# Nanobody design against a protostome peptidylprolyl isomerase

Target, a peptidylprolyl isomerase from Protostomia: MGVTIEELSPGDGRTFPKKGQLVVVHYTGTLDNGDVFDSSRDRGVPFKFHLGKGEVIKGWEEGIAKMSVGQRARLTCSPDYAYGNRGHPGVIPPKATLRFDVELLRLE

Starting nanobody (both chains numbered sequentially): EVQLQASGGGFVQPGGSLRLSCAASGYTIRSFAMGWFRQAPGKEREFVSAINSGREVSTYYADSVKGRFTISRDNSKNTVYLQMNSLRAEDTATYYCAPLILVRRNSWLGVEDYWGQGTQVTVSS

A model of the two together, with the target as the first chain:
Amino acid sequence: MGVTIEELSPGDGRTFPKKGQLVVVHYTGTLDNGDVFDSSRDRGVPFKFHLGKGEVIKGWEEGIAKMSVGQRARLTCSPDYAYGNRGHPGVIPPKATLRFDVELLRLE
Amino acid sequence: EVQLQASGGGFVQPGGSLRLSCAASGYTIRSFAMGWFRQAPGKEREFVSAINSGREVSTYYADSVKGRFTISRDNSKNTVYLQMNSLRAEDTATYYCAPLILVRRNSWLGVEDYWGQGTQVTVSS
């Protein structure tokens, strides 16, 4: 349970996000059935959030903190690291595992 | 640049109907869950309804509007709709649409960068 990280492309191996930094990513999120439920790539605008501020689901807080700049990885977030037993009504099913293809573009 | 503009509001008597439209420019809504939100004067913005982007379309409604409002989408027109029936005075508010950014913990509040001016719905007694 938790978040697992599968590297798709290497990053610089040395520049990791720190608590409070503005993290800039592209991502595509999918359900187990392959449905895309969210994608910054489809929006054409990178997504930004502050690490360690509770702005994003737990799987991202822990998983992206382990990525270095430039890295592309697949994060697999168990339900308790995402939306849990309830899900996000109408959008994310109960007990859903969420997968994210994430590219860490830069820190600001 | 990405913009979402709600329209179709107006003045209506209790029991009346309105249909709101939300047109997106600068991006394609097909891959996003979309939501309607409203804000009455002196109150916080609240969630109204959501529709997913998956192969099996799923909708969700706040309890206060369930059975009276229907959300739908037309991806070919890049537009989301809110059909509002049996309107009541408490439905008076400015209505906004926004994508749900589902990696955010507070996705029910919408995404601040996409808010337009909204569309006013006034149900007068």
């Amino acid at each position: 349970m938790g978040v697992t990280i599968e590297e798709l492309s290497p990053g610089d191996g040395r520049t990791f996000p720190k608590k409070g930094q503005l993290v800039v990513v592209h991502y595509t999120g999918t359900l187990d059935n392959g449905d895309v439920f969210d994608s910054s790539r489809d929006r054409g605008v990178p997504f930004k959030f502050h690490l360690g501020k509770g702005e994003v689901i737990k799987g991202w807080e822990e998983g992206i903190a382990k990525m270095s700049v430039g890295q592309r990885a697949r994060l697999t977030c168990s339900p308790d690291y995402a939306y849990g037993n309830r899900g996000h009504p109408g959008v994310i099913p109960p007990k859903a595992t969420l997968r994210f293809d994430v590219e860490l573009l830069r820190l600001e | 640049e990405v913009q979402l503009q709600a329209s179709g509001g107006g003045f209506v008597q209790p029991g009346g109907s309105l249909r709101l439209s939300c047109a997106a420019s600068g991006y394609t809504i097909r891959s996003f869950a979309m939501g309607w939100f409203r804000q009455a004067p002196g109150k916080e913005r609240e969630f109204v309804s959501a529709i997913n982007s998956g192969r099996e379309v799923s909708t969700y409604y706040a309890d206060s509007v369930k059975g009276r409002f229907t959300i739908s989408r037309d991806n070919s027109k890049n537009t989301v709709y809110l059909q509002m029936n049996s309107l009541r005075a408490e439905d008076t508010a400015t209505y906004y649409c926004a994508p749900l950014i589902l990696v955010r913990r507070n996705s029910w509040l919408g995404v601040e960068d996409y808010w337009g001016q909204g569309t006013q719905v006034t149900v007068s007694s």

All structures were generated by models, and the binding effects were predicted from them, not measured.

## CDR2 and the CDR3 anchor

Against the starting design, the first template, R55S with L102V was predicted to roughly tie on binding. In CDR2, serine replaced a salt bridge to target D35 with a hydrogen bond. In CDR3, valine kept leucine's contacts with target F37 and I92, losing H88 and V91 but packing against Y83. Neither mutation was kept.

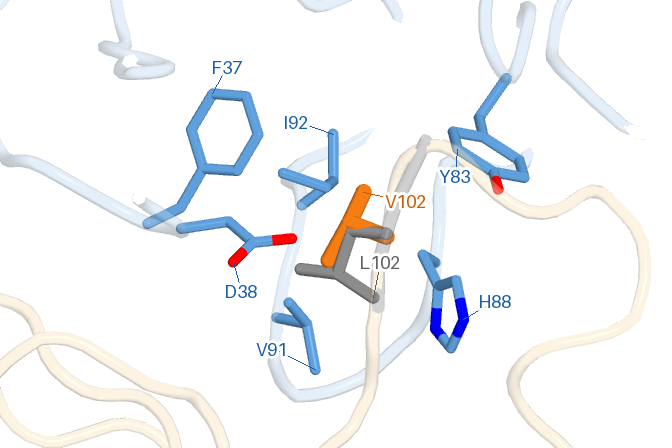
L102V beside target F37, H88, V91 and I92, with the old side chain gray, the new one orange and the target blue. Throughout, dashed lines are the polar contacts of just the one model drawn; the description keeps to bonds found in a majority of the models.

N52T with R55S was computed to be unfavorable for binding. N52 had only grazed target G90 and V91, and the candidate could not be placed reliably. Since R55S had been tolerated alongside L102V, suspicion fell on N52T, though it was never tried alone.

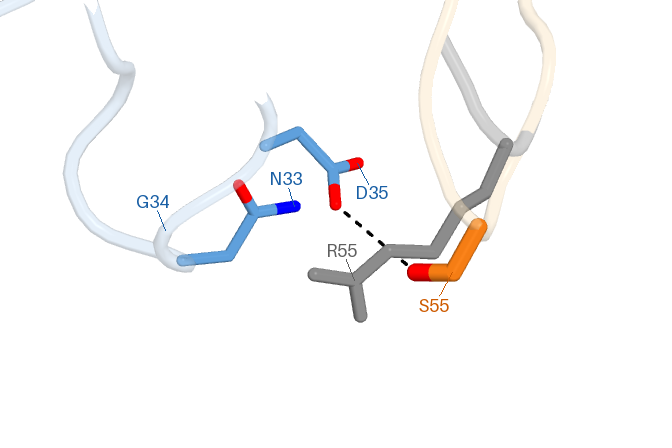
R55S near target N33, G34 and D35.

## CDR1 and the CDR3 contacts

Carrying F32N, the modelled complex appeared more stable than the template. The CDR1 phenylalanine had rested on target D42 and R43, whereas asparagine hydrogen-bonded to target D38. A small amide probably suited this charged patch better than a hydrophobic ring. This candidate became the template.

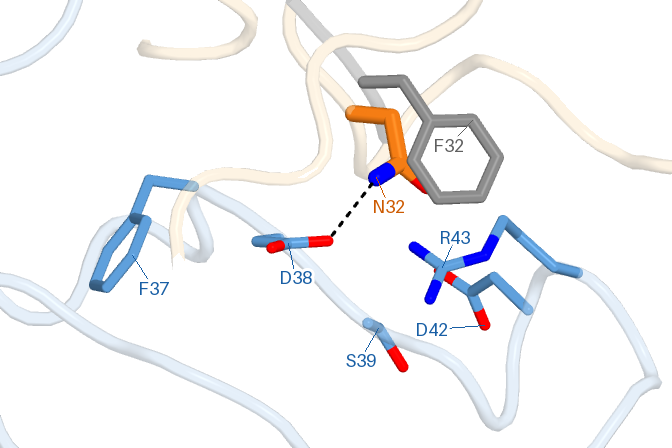
F32N beside target D38, D42 and R43.

The N32F and L109F candidate was dropped, with far weaker predicted binding. Restoring phenylalanine removed the hydrogen bond to target D38, and binder S31 lost its backbone bond to the same residue. Position 109 made no lasting target contact either way, so the contacts did not explain any cost it added.

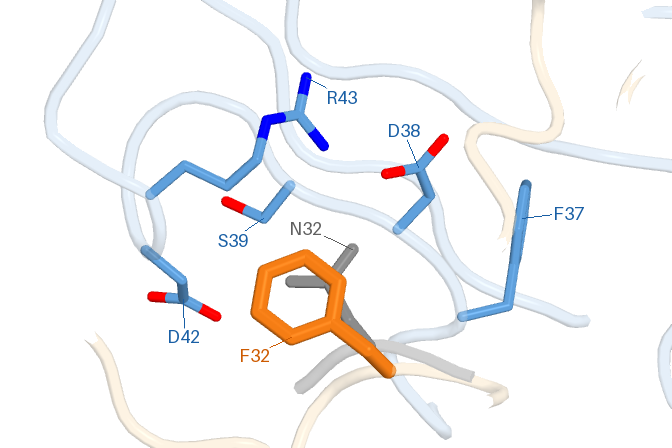
N32F beside target D38, D42 and R43.

Together, L100D and L102Q sharply reduced predicted binding and left no reliable pose. In CDR3, L100 had only brushed the target, but L102 had nestled among target F37, H88, V91 and I92. Polar groups were probably costly to bury on this largely hydrophobic surface. The template stood.

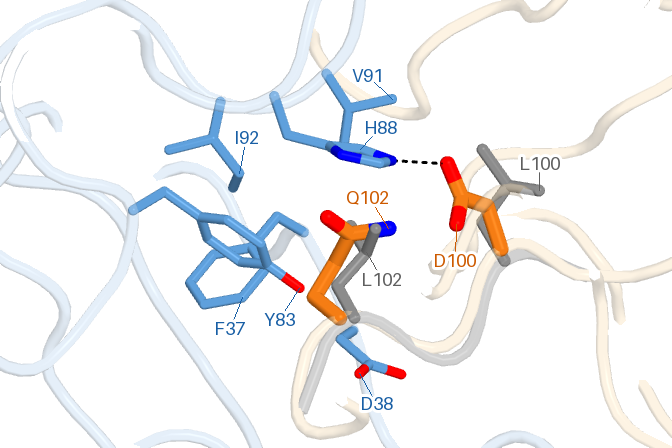
L102Q and L100D near target F37, Y83, V91 and I92.

Against the template, S31N with R104Y was expected to win on binding. Like serine, N31 touched target V36 and hydrogen-bonded to D42 and the D38 backbone. Like arginine, Y104 lay against target F47, where an aromatic ring may fit better. Its neighbor V103 gained a backbone hydrogen bond to target Y83. Both mutations entered the template, and neither could be credited separately.

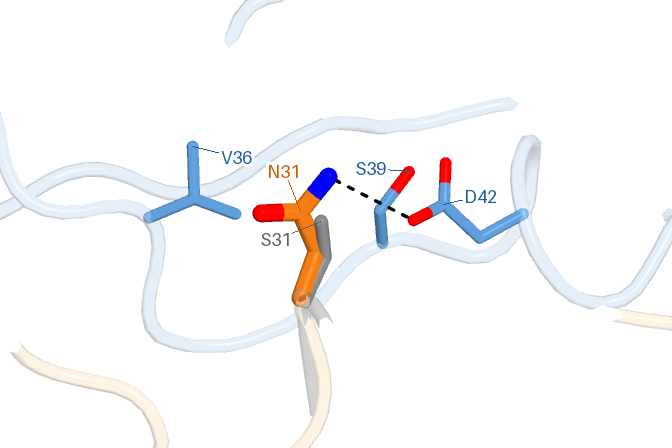
S31N near target V36, S39 and D42.

N52W with S107N was predicted to be strongly unfavorable. Tryptophan reached beyond target V91 to L31, D35 and F37, but binder N31 lost its hold on target D38 and D42. In CDR3, N107 lost serine's hydrogen bond to target H88. The large ring may have displaced CDR1, and the pair was discarded.

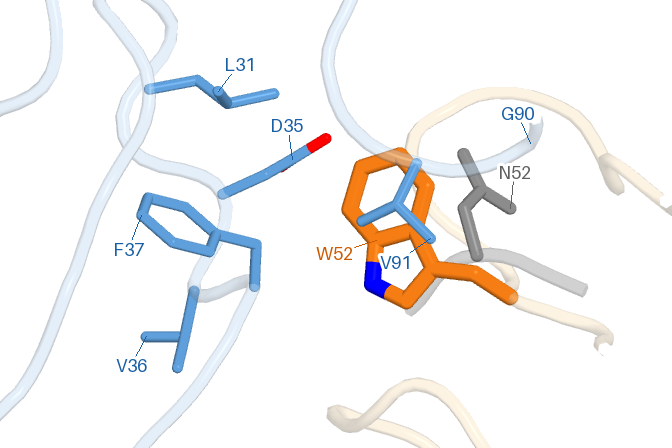
N52W among target L31, D35, F37 and V91.

With L100F and L102I, the modelled complex appeared far less stable than the template. F100 packed against target H88 and V91, while I102 kept most of leucine's partners but lost H88. Binder N52 lost contact with target V91, and S58 its hydrogen bond to G90. Added bulk or altered branching may have unsettled the adjoining CDR2.

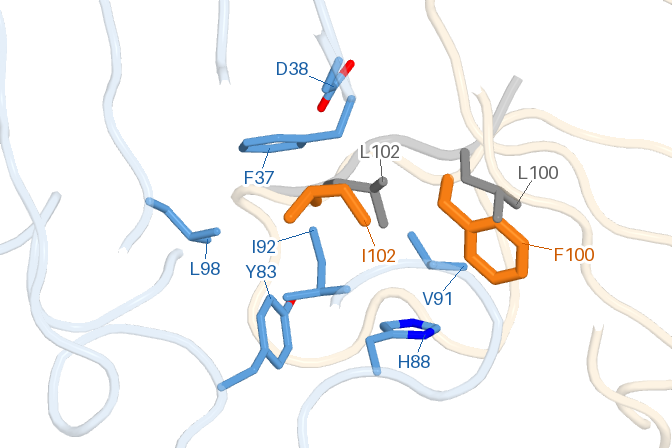
L102I and L100F near target F37, H88, V91 and I92.

The N32D and Y114S candidate brought no clear predicted gain or loss and was set aside. D32 formed a salt bridge with target R43 but sat near the like-charged D38. In CDR3, S114 gave up tyrosine's packing and hydrogen bond with target R43. The new attraction may have offset these costs.

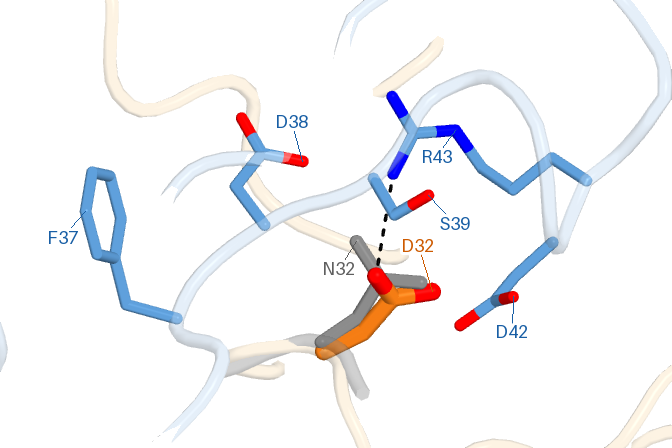
N32D near target D38 and R43.

L102V with Y104W reduced predicted binding relative to the template. Valine again lost target H88. Tryptophan kept target F47 and reached E55, but V103 lost its backbone bond to target Y83, and R105 its contact with G54. Since L102V had earlier been part of a tie, the larger ring was a plausible but unproven cause.

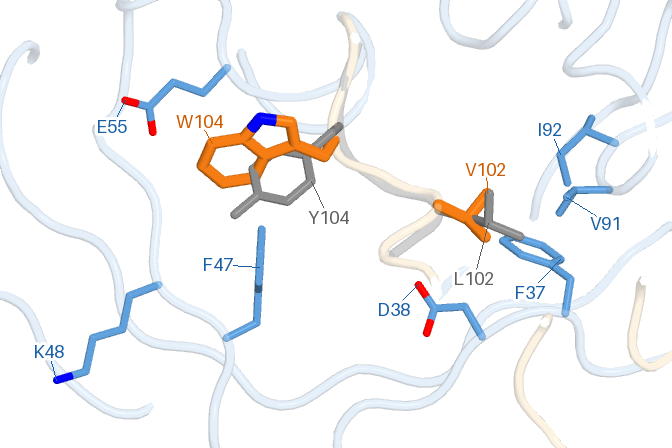
L102V and Y104W near target F37, F47, E55 and I92.

## The aromatic pocket and the interface rim

Against the template, T28N with V103M was predicted to lose heavily. Position 28 in CDR1 only skimmed target D42 either way. V103 had filled the pocket lined by target Y27, F47, W60 and F100. Methionine still occupied it, but the backbone hydrogen bonds to target I57 and Y83 vanished, suggesting that the longer side chain pushed the loop out of position.

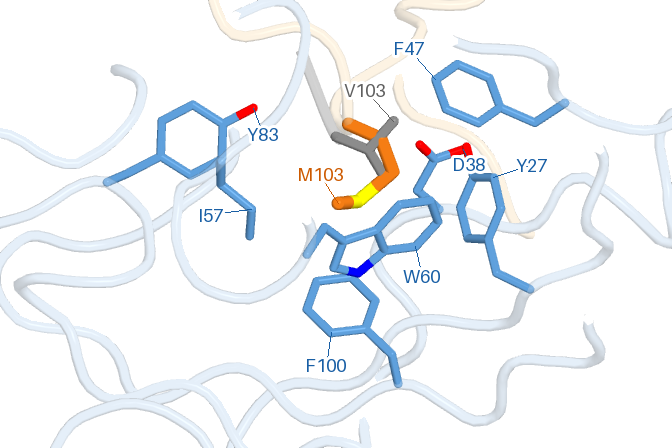
V103M among target Y27, F47, I57, W60, Y83 and F100.

S53Y alone was highly unfavorable for computed binding. This CDR2 tyrosine kept serine's hydrogen bond to the target V36 backbone and added contacts with V36 and F37. However, binder N31 lost target V36 and D38, and R55 its bond to target N33. The ring apparently gained its contacts by crowding out its neighbors.

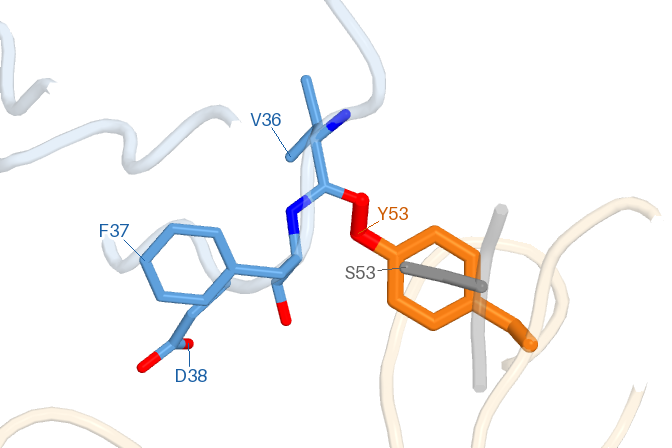
S53Y against target V36, F37 and D38.

Carrying Y27K and S53T, the complex was modelled as less stable than the template. The CDR1 lysine still touched target D42 and R43 and reached G44, while threonine preserved the bond to target V36. Binder L102 lost target I92. Placing a positive charge near target R43 may have hurt, but the contacts gave no clear explanation.

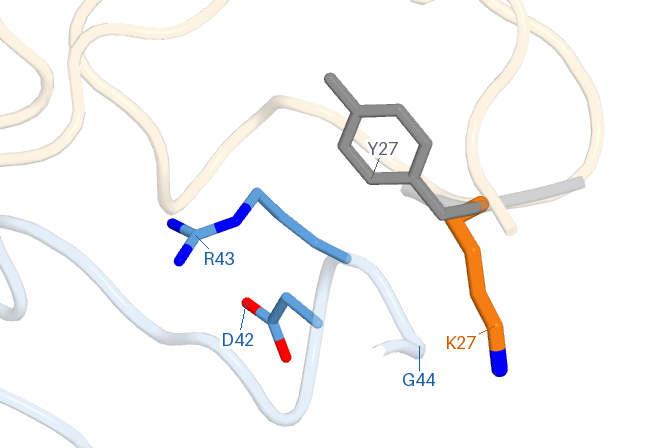
Binder Y27K near target D42, R43 and G44.

The S58R candidate showed essentially no predicted gain or loss, so serine stayed. Arginine traded serine's packing and hydrogen bond at target G90 for contact with P93, suggesting that this CDR2 position had some latitude.

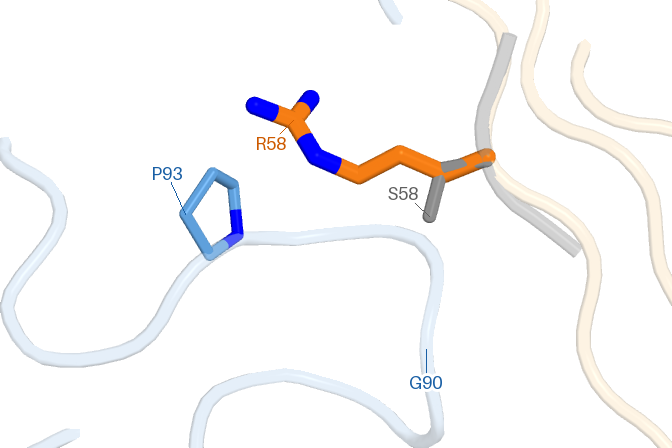
S58R near target G90 and P93.

## The CDR3 flanks

W108Y with Y114F improved predicted binding over the template. Y108 kept tryptophan's contact with target H88, and its hydroxyl could add the hydrogen bond seen to the P89 backbone. F114 lost tyrosine's hydrogen bond to target R43 but packed against both R43 and V45. Either change could have driven the gain, and both joined the template.

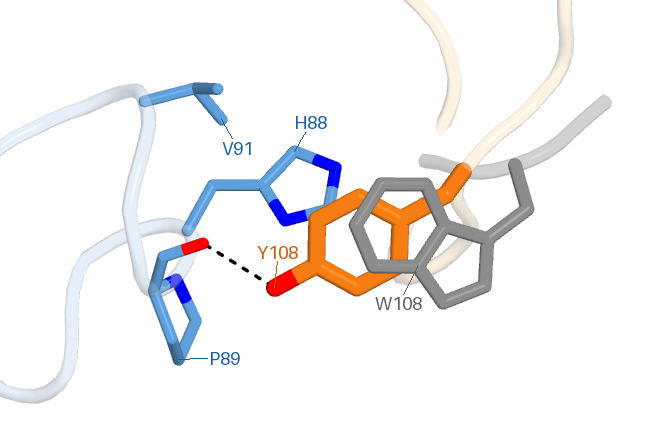
W108Y near target H88, P89 and V91.

Against that template, F114W was expected to roughly tie on binding. Tryptophan stayed on target R43 but lost V45, and binder P99 also lost target R43. The larger ring offered no evident advantage, so phenylalanine remained.

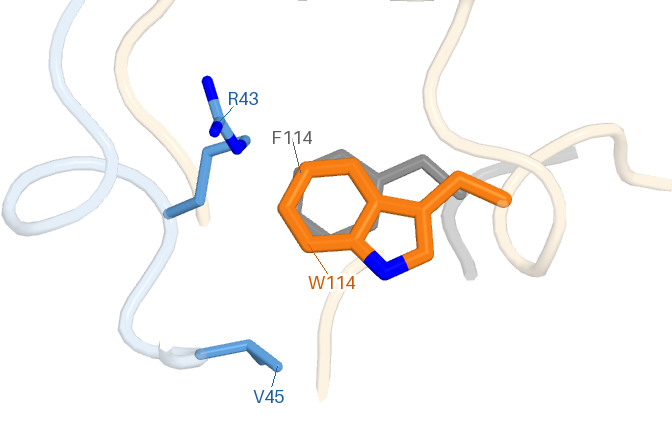
F114W near target R43 and V45.

## What the target favored

The best design carried S31N, F32N, R104Y, W108Y and Y114F, and was predicted to bind far better than the starting nanobody, with a confidently modelled interface.

Final sequence: EVQLQASGGGFVQPGGSLRLSCAASGYTIRNNAMGWFRQAPGKEREFVSAINSGREVSTYYADSVKGRFTISRDNSKNTVYLQMNSLRAEDTATYYCAPLILVYRNSYLGVEDFWGQGTQVTVSS

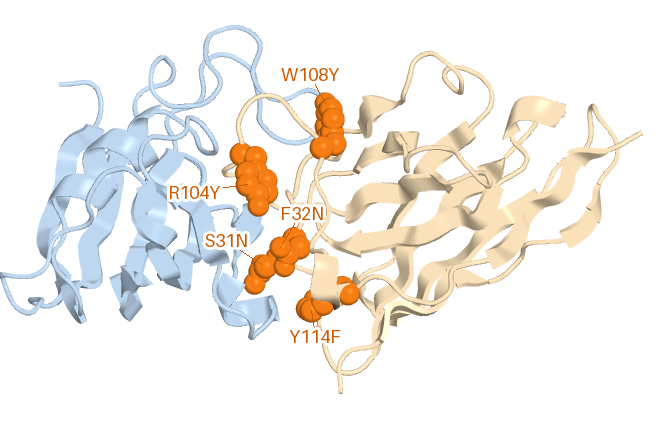
The final complex, with the target pale blue, the binder pale orange and side chains that differ from the start as orange spheres.

The predictions favored compact hydrophobic anchors in CDR3: valine at 103 in the target's aromatic pocket, and leucine at 102 against target F37, V91 and I92. Backbone hydrogen bonds from binder residues 102 to 105 held this loop against target D38, E55, I57 and Y83. Single aromatic rings suited the flanks, with Y104 on target F47, Y108 on target H88 and P89, and F114 on target R43 and V45.

Near target D38 and D42, the predictions favored small polar residues at binder positions 31 and 32, most clearly asparagine at 32. In CDR2, they favored keeping N52 and S53 small, while 55 and 58 appeared more tolerant.

They argued against a bulky residue at 53 and, with less certainty because the mutations came in pairs, against bulk at 52 and 100, polar replacements for L100 and L102, and a longer side chain at 103. Extra contacts from a larger residue repeatedly coincided with lost hydrogen bonds nearby and weaker predicted binding.